The target is the Lsr2 protein from Pseudonocardiaceae.

Target sequence: MAFTMEFTSTVHGVTYALTASPTSLELLGAAENGDIVAEGTIKLPPGGATEAAGLVRQALATIAIFEGKARPRVANSHARWTPDDDASLREDWLAQPSSTPATTSIRELAKSRGRSPAAIRARLGRIGCDPDVAGRLLTPETAELLGRDAIAGASVSQQSK

Starting binder sequence: MKMTEKKKAALKRAAKLLAEEMLDEFGIDAEGFSVRPTFEDPSDAENFRKGFDAGVREFRRRR

Backbone model:
Amino acid sequence: MAFTMEFTSTVHGVTYALTASPTSLELLGAAENGDIVAEGTIKLPPGGATEAAGLVRQALATIAIFEGKARPRVANSHARWTPDDDASLREDWLAQPSSTPATTSIRELAKSRGRSPAAIRARLGRIGCDPDVAGRLLTPETAELLGRDAIAGASVSQQSK
Amino acid sequence: MKMTEKKKAALKRAAKLLAEEMLDEFGIDAEGFSVRPTFEDPSDAENFRKGFDAGVREFRRRR
């Protein structure tokens, strides 16, 4: 329950460190010369991270659009996945024999849908499928950790009213 | 209720999927993309880190 995660990434010469806990996010970005070029702190009430994440993401995406720096790859990838696309992908995945190597199935699905294999893998996980085992859903434990037990097959976490 | 052993095994897998999704969703060309988790049980942090690093490698392999 108590935890901290520090994510580090370097993008265009700026090293970002984001330190996350259940109640706070602390961002620091340093240029190659050591100058701090990004910083901020968000304090959250318990359980507030899910709501805040959506709002912050949308706000940043909006800023990028107005600055003419929108990232079409990310936006296009998600903007083009409709509920019908997800349902079709899930159906095709569940029809795959488990004896087929997952990489083979993913490659074929990528070809037929005009997507990269990386995009297919990421989407399978988001819709509750296990991209490492053809035809399989995520285990209940994995789905629960990722917050995907609300997607089809998520009834394993039974709660009485 | 805790399913400690099953949840521990699932941490590694969940972290792998999370890393792949973060890289795909945000378009991060993340040379040096990494995580340093801290959990109450250090073995959970190590499993998360190993899974996360495996996800980064999987994503980069496929470009």

All structures and binding outcomes here were predicted by computation, and none was measured in an experiment.

The first step was L23→P/D24→A, in the binder's first helix. L23 had no consistent target contact, while D24 rested against target A122. The pair seemed to diminish predicted affinity sharply, and the variant could not be placed reliably on the target. Proline lacks the backbone NH that a helix needs, so it may have distorted this one, though the loss of D24 could also have mattered.

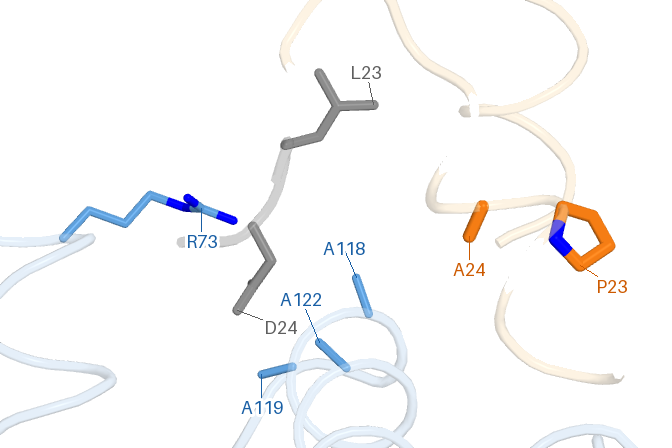
L23→P/D24→A overlaid on the parent's pose near target R73, A118, A119 and A122, with old side chains gray, new ones orange and target residues blue. In every panel, a dashed line is a polar contact in that particular model; the description keeps to bonds found in a majority of the models.

A54→E changed a residue in the binder's second helix that made no lasting contact with the target. With this mutation, predicted binding held about steady, and the parent sequence, the best design so far, was kept. The glutamate found no partner either, which probably explained the indifference.

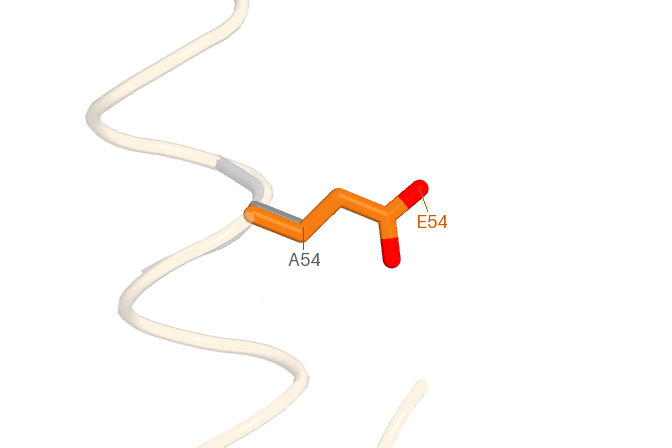
A54→E, with no target residue close enough to draw.

A14→F enlarged a first-helix residue that lay against target L145 and L146. This mutation on the binder sent predicted binding down relative to the parent sequence. The phenylalanine still touched both leucines, but binder A10 lost target T142 and binder L11 lost target L145. The ring probably acted as a wedge, holding its neighbors away from the target helix.

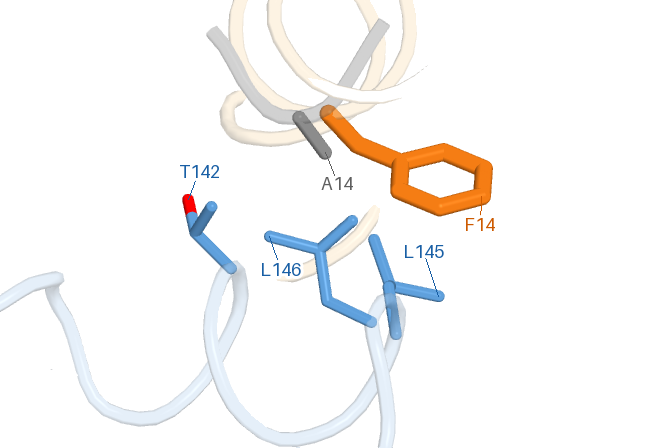
A14→F beside target T142, L145 and L146.

A14→K/R36→K altered the same alanine along with R36, on the binder's strand, which had a backbone hydrogen bond and a salt bridge to target E6. The combination appeared to impair modelled binding, and no dependable pose emerged. A long, charged lysine would suit the leucines facing position 14 poorly, although this step could not separate the two mutations.

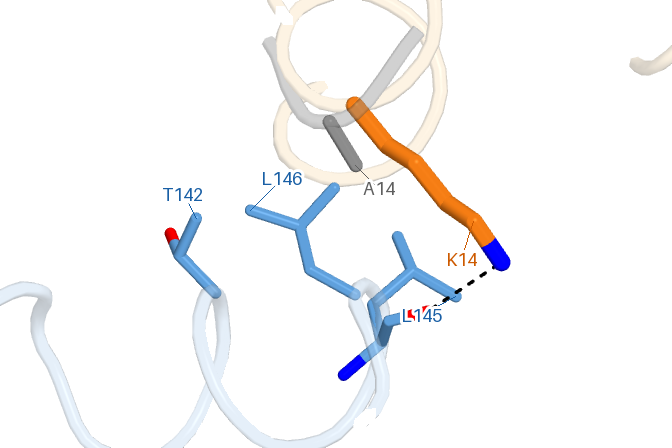
A14→K beside target T142, L145 and L146.

Let's talk about L17→F/M22→G, both in the first helix. L17 had packed against target P131 and L146, and M22 against target F7. The pair hurt predicted binding badly and left the binder's placement uncertain. Glycine removes a hydrophobic side chain and loosens a helix, while phenylalanine may have crowded the leucine's site. Either could have been responsible.

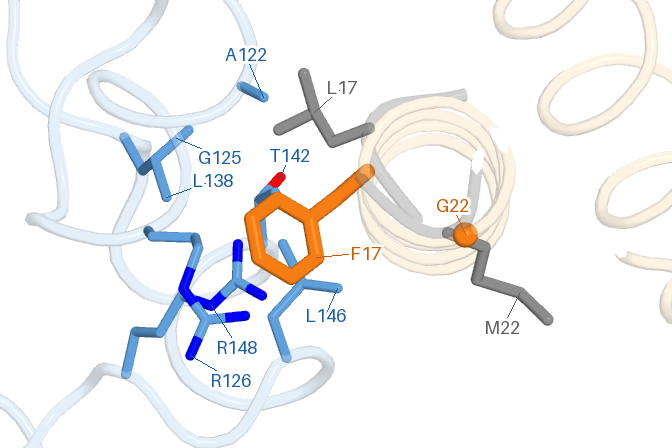
L17→F/M22→G overlaid on the parent's pose, with target residues including R126, L138, T142 and L146.

A10→L/E25→I also fell in the first helix, where A10 sat against target E141 and T142, and E25 only grazed target R57, V74 and R126. These mutations seemed to diminish predicted affinity, and the model settled on no trustworthy arrangement. Position 10 may have had little room for leucine, but the removal of an acid near target arginines was another possible cause.

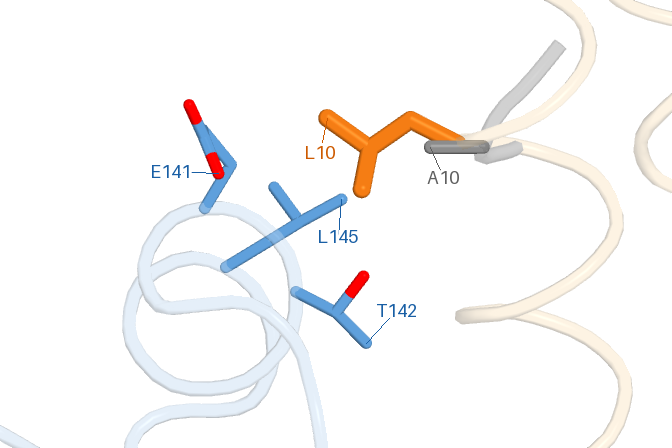
A10→L beside target E141, T142 and L145.

Next came R13→Y/L17→I. In the first helix, R13 formed a salt bridge with target D130 and touched T142, while L17 contacted target P131 and L146. With both mutations, predicted binding held roughly steady, and the parent sequence stayed. The tyrosine packed against and hydrogen-bonded to target D130 and D132, and the isoleucine kept only L146. The new polar contacts may have offset what was lost.

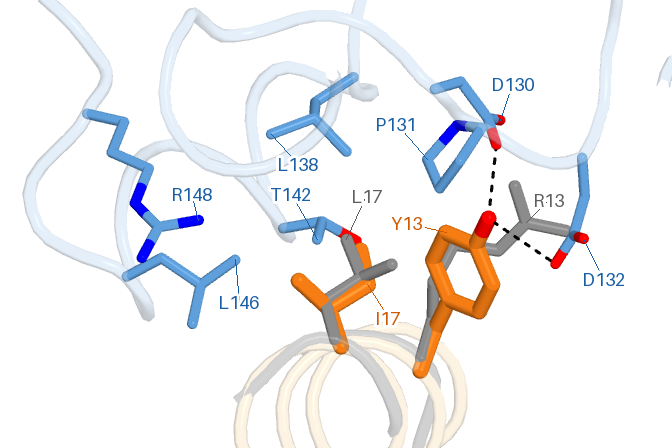
R13→Y/L17→I among target residues including D130, P131, D132 and L146.

R36→K/R62→D changed both the strand and the second helix. R36 had its backbone bond and salt bridge to target E6, and R62 lay against target R121, bringing positive charges together. This pair on the binder sent predicted binding up, and the variant became the parent sequence.

K36 kept the backbone bond without the salt bridge, and D62 packed against target P117. Binder E21 gained a backbone hydrogen bond to target R126, and binder D24 a salt bridge with it. Relief of charge repulsion was a possible reason, but this step could not assign credit to either mutation.

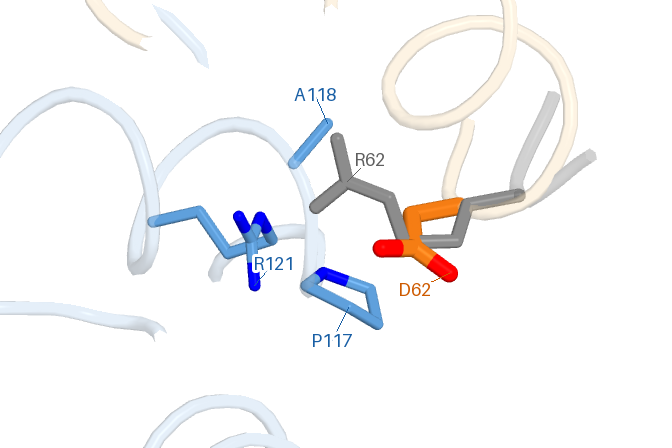
R62→D beside target P117, A118 and R121.

E21→D shortened a first-helix acid that packed against target A122 and R126, made a backbone hydrogen bond to R126 and formed a salt bridge with R148. The mutation appeared to impair predicted binding. Aspartate made salt bridges with both arginines but lost the A122 contact and the hydrogen bond. Charge alone was apparently insufficient, and glutamate's extra methylene probably provided useful reach.

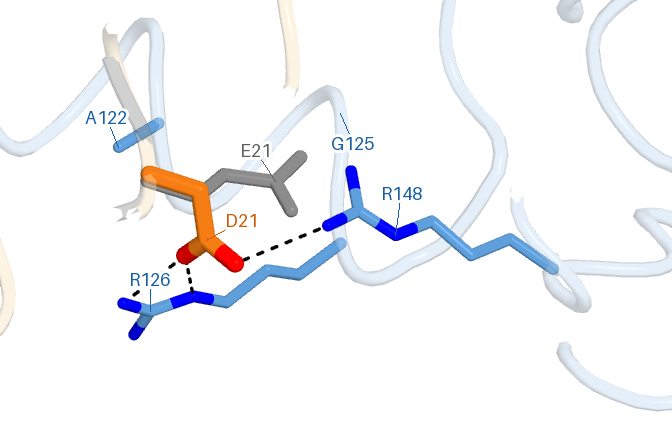
E21→D beside target A122, G125, R126 and R148.

Let's talk about K16→T/F33→P. In the first helix, K16 formed a salt bridge with target D132 while lying near the like-charged R121. On the strand, F33 only brushed target T8 and S9 in this comparison. The pair hurt predicted binding severely.

Threonine made no consistent contact, and proline remained at the margin. Binder E31 picked up target T10, but binder L11 lost target L145 and binder D24 lost its bridge to target R126. The missing lysine, a strand distorted by proline, or both could have been to blame.

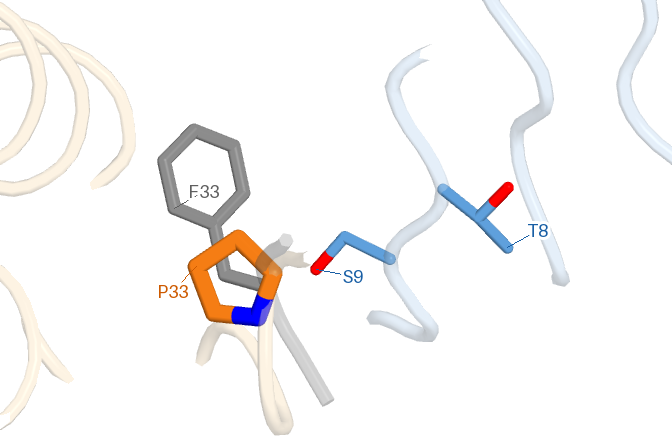
F33→P beside target T8 and S9.

L11→F/E21→D combined two first-helix mutations. L11 touched target L145, and E21 engaged target A122, R126 and R148. The pair seemed to diminish predicted affinity. Phenylalanine still reached L145, while aspartate made salt bridges to the arginines without glutamate's packing or hydrogen bond. Because E21→D had been unfavorable alone, this said little about position 11.

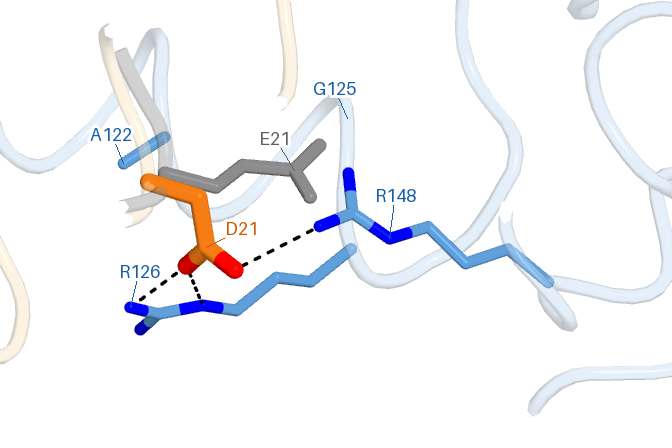
E21→D beside target A122, G125, R126 and R148.

R13→K replaced the first-helix arginine that bridged to target D130 and touched T142. With this mutation, predicted binding improved, and K13 was carried into the parent sequence. Lysine preserved those contacts and added a salt bridge with target D132. Its compact charged tip probably fitted between the aspartates better than arginine's broad, flat group.

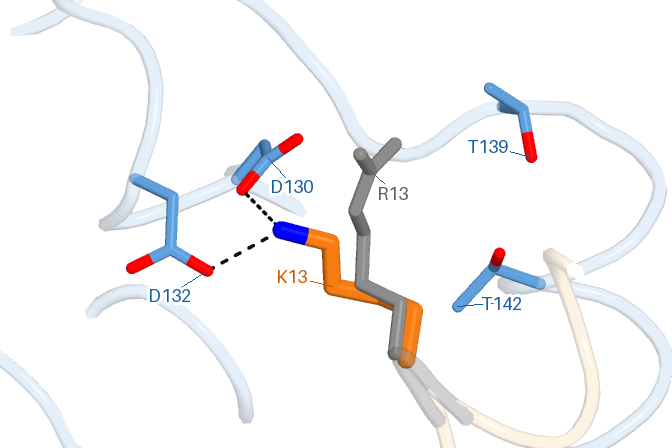
R13→K beside target D130, D132, T139 and T142.

K16→R made the opposite swap one helical turn away, where K16 paired with target D132 close to target R121. This mutation on the binder sent predicted binding down against the parent sequence. Arginine had the same neighbors, and binder K6 even gained a salt bridge with target E141, so the contacts did not explain the decline. The larger group may have been harder to accommodate beside R121.

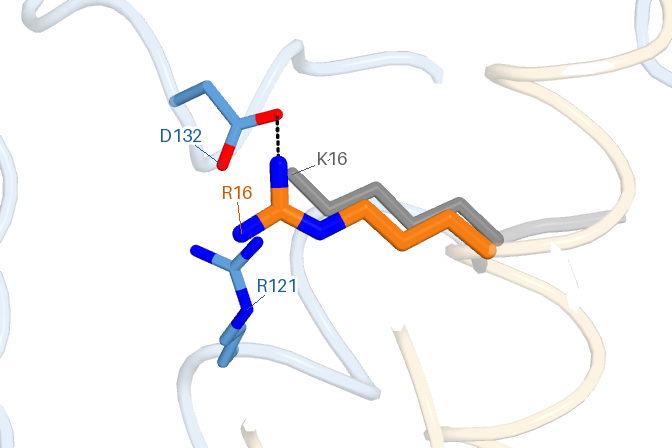
K16→R beside target R121 and D132.

L18→Y changed a first-helix leucine that packed against target L146. It appeared to impair modelled binding. Tyrosine only skimmed L146, and target M5 lost binder F39 while gaining binder V35. Binder K6 again bridged to target E141. The larger, more polar ring probably fitted this hydrophobic spot poorly and shifted the packing nearby.

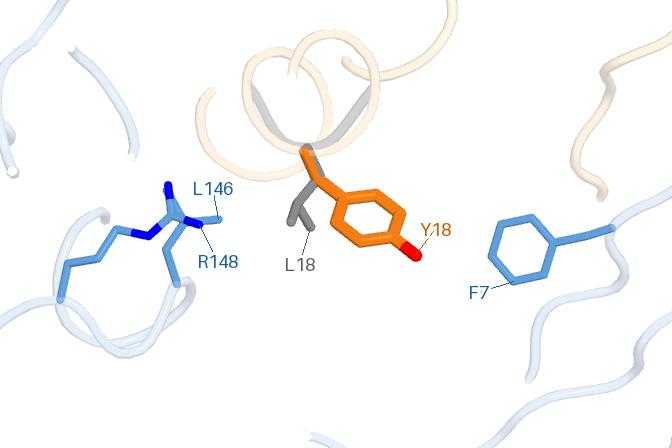
L18→Y beside target F7, L146 and R148.

Let's talk about F33→M, at the strand residue that here rested on target S9. It left predicted binding essentially unchanged and was not kept. Methionine made only glancing contact with target T8 and S9, while binder G32 gained a backbone hydrogen bond to S9. The aromatic ring seemed dispensable, perhaps because this stretch relied mainly on its backbone.

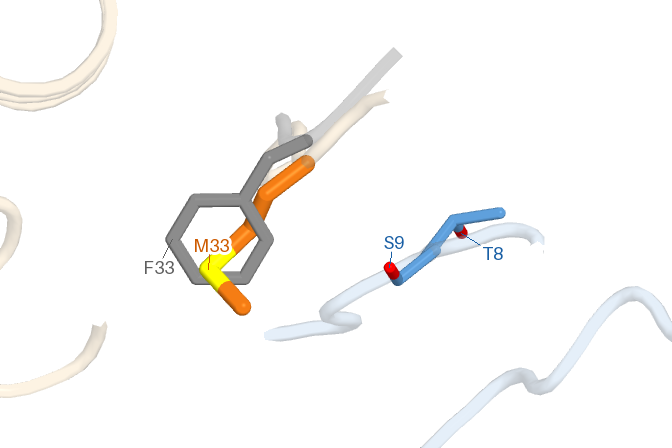
F33→M beside target T8 and S9.

D62→R restored the original residue at the end of the second helix, where D62 touched target P117 and A118. It seemed to leave predicted affinity intact, so D62 stayed. Arginine packed against target T103, P117, A118 and R121 and made a backbone hydrogen bond with A118, but lay near the like-charged R107.

Extra packing may have balanced the repulsion. The result also cast doubt on charge relief as the reason for the earlier gain, which may have owed something to K36.

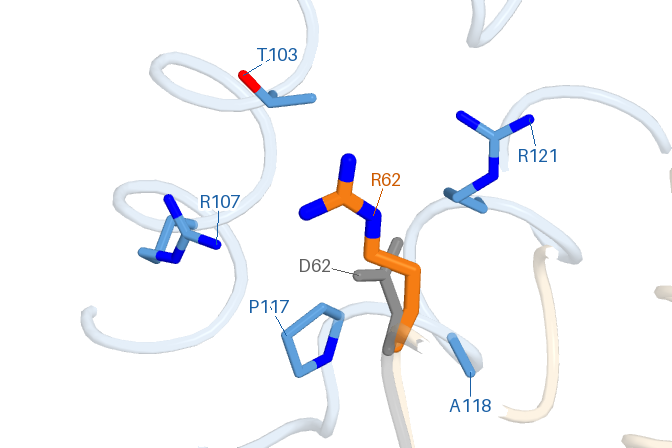
D62→R beside target T103, R107, P117, A118 and R121.

E58→Q neutralized a second-helix residue that packed against target R121 and formed a salt bridge with it. With this mutation, predicted binding improved, and Q58 joined the parent sequence. Glutamine kept the packing without the salt bridge, and binder L18 lost contact with target L146, so the contacts offered no clear explanation. With binder E20 and D62 also near R121, another acid there may have been unnecessary.

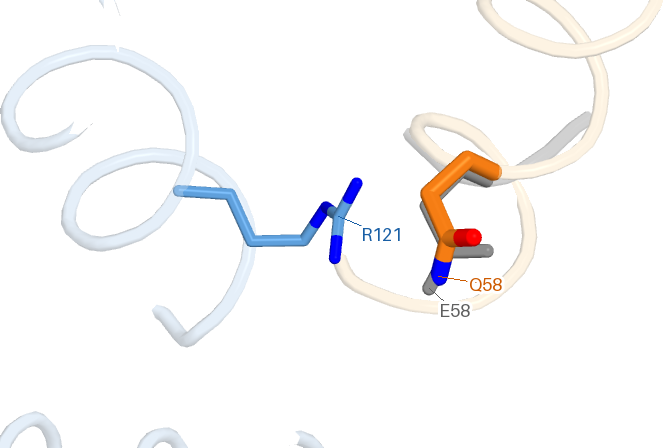
E58→Q beside target R121.

K16→W replaced the first-helix lysine that bridged to target D132 near R121. This mutation on the binder sent predicted binding down relative to the parent sequence. Tryptophan lost the salt bridge and hardly reached R121. Binder L17 gained target L138, while binder E21 gained a bridge to target R126 but lost A122. Since arginine had also fared poorly, the site probably favored lysine's slim shape as well as its charge.

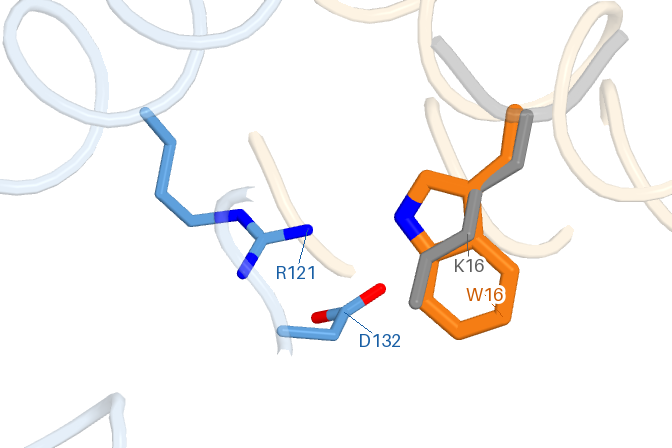
K16→W beside target R121 and D132.

F59→Y added a hydroxyl to the second-helix ring that lay against target A118. It appeared to have no real effect on predicted binding, and F59 was retained. Tyrosine made the same contact, and its hydroxyl apparently found no target partner.

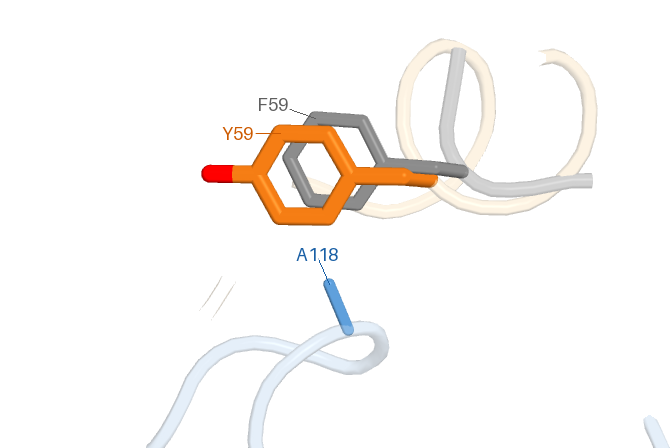
F59→Y beside target A118.

The best design carried R13→K/R36→K/E58→Q/R62→D. It was predicted to bind far better than the starting binder, with a confidently modelled interface.

Final binder sequence: MKMTEKKKAALKKAAKLLAEEMLDEFGIDAEGFSVKPTFEDPSDAENFRKGFDAGVRQFRRDR

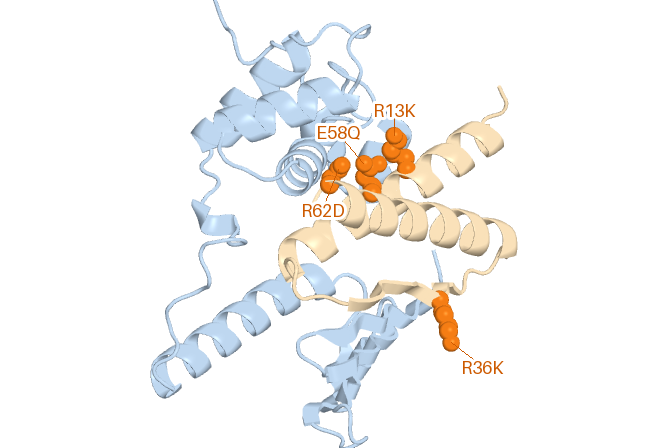
The final complex, with the target pale blue, the binder pale orange and side chains that differ from the start shown as orange spheres.

For this target, the predictions favored a first helix that lay close against target T142, L145 and L146, with alanine at binder position 14, probably alanine at 10, and aliphatic residues at 11, 17 and 18. Lysines at binder positions 13 and 16 suited the acidic patch of target D130 and D132. Binder E20, E21 and D24 met target R121, R148 and R126, with the longer glutamate preferred at 21.

The binder's strand paired through its backbone with target T4, E6, T8 and T10, while hydrophobic binder residues M22, V35, F39, F48 and F52 covered target F3, M5 and F7, though most of these went untested. On the second helix, the predictions favored neutral glutamine at 58 beside target R121 and tolerated either aromatic tried at 59 and either charge at 62.

The predictions argued against bulky rings at binder positions 14, 16 and 18, arginine at 16 and aspartate at 21. Proline or glycine within the first helix, and proline in the strand, also looked risky, although each was tried only alongside another mutation.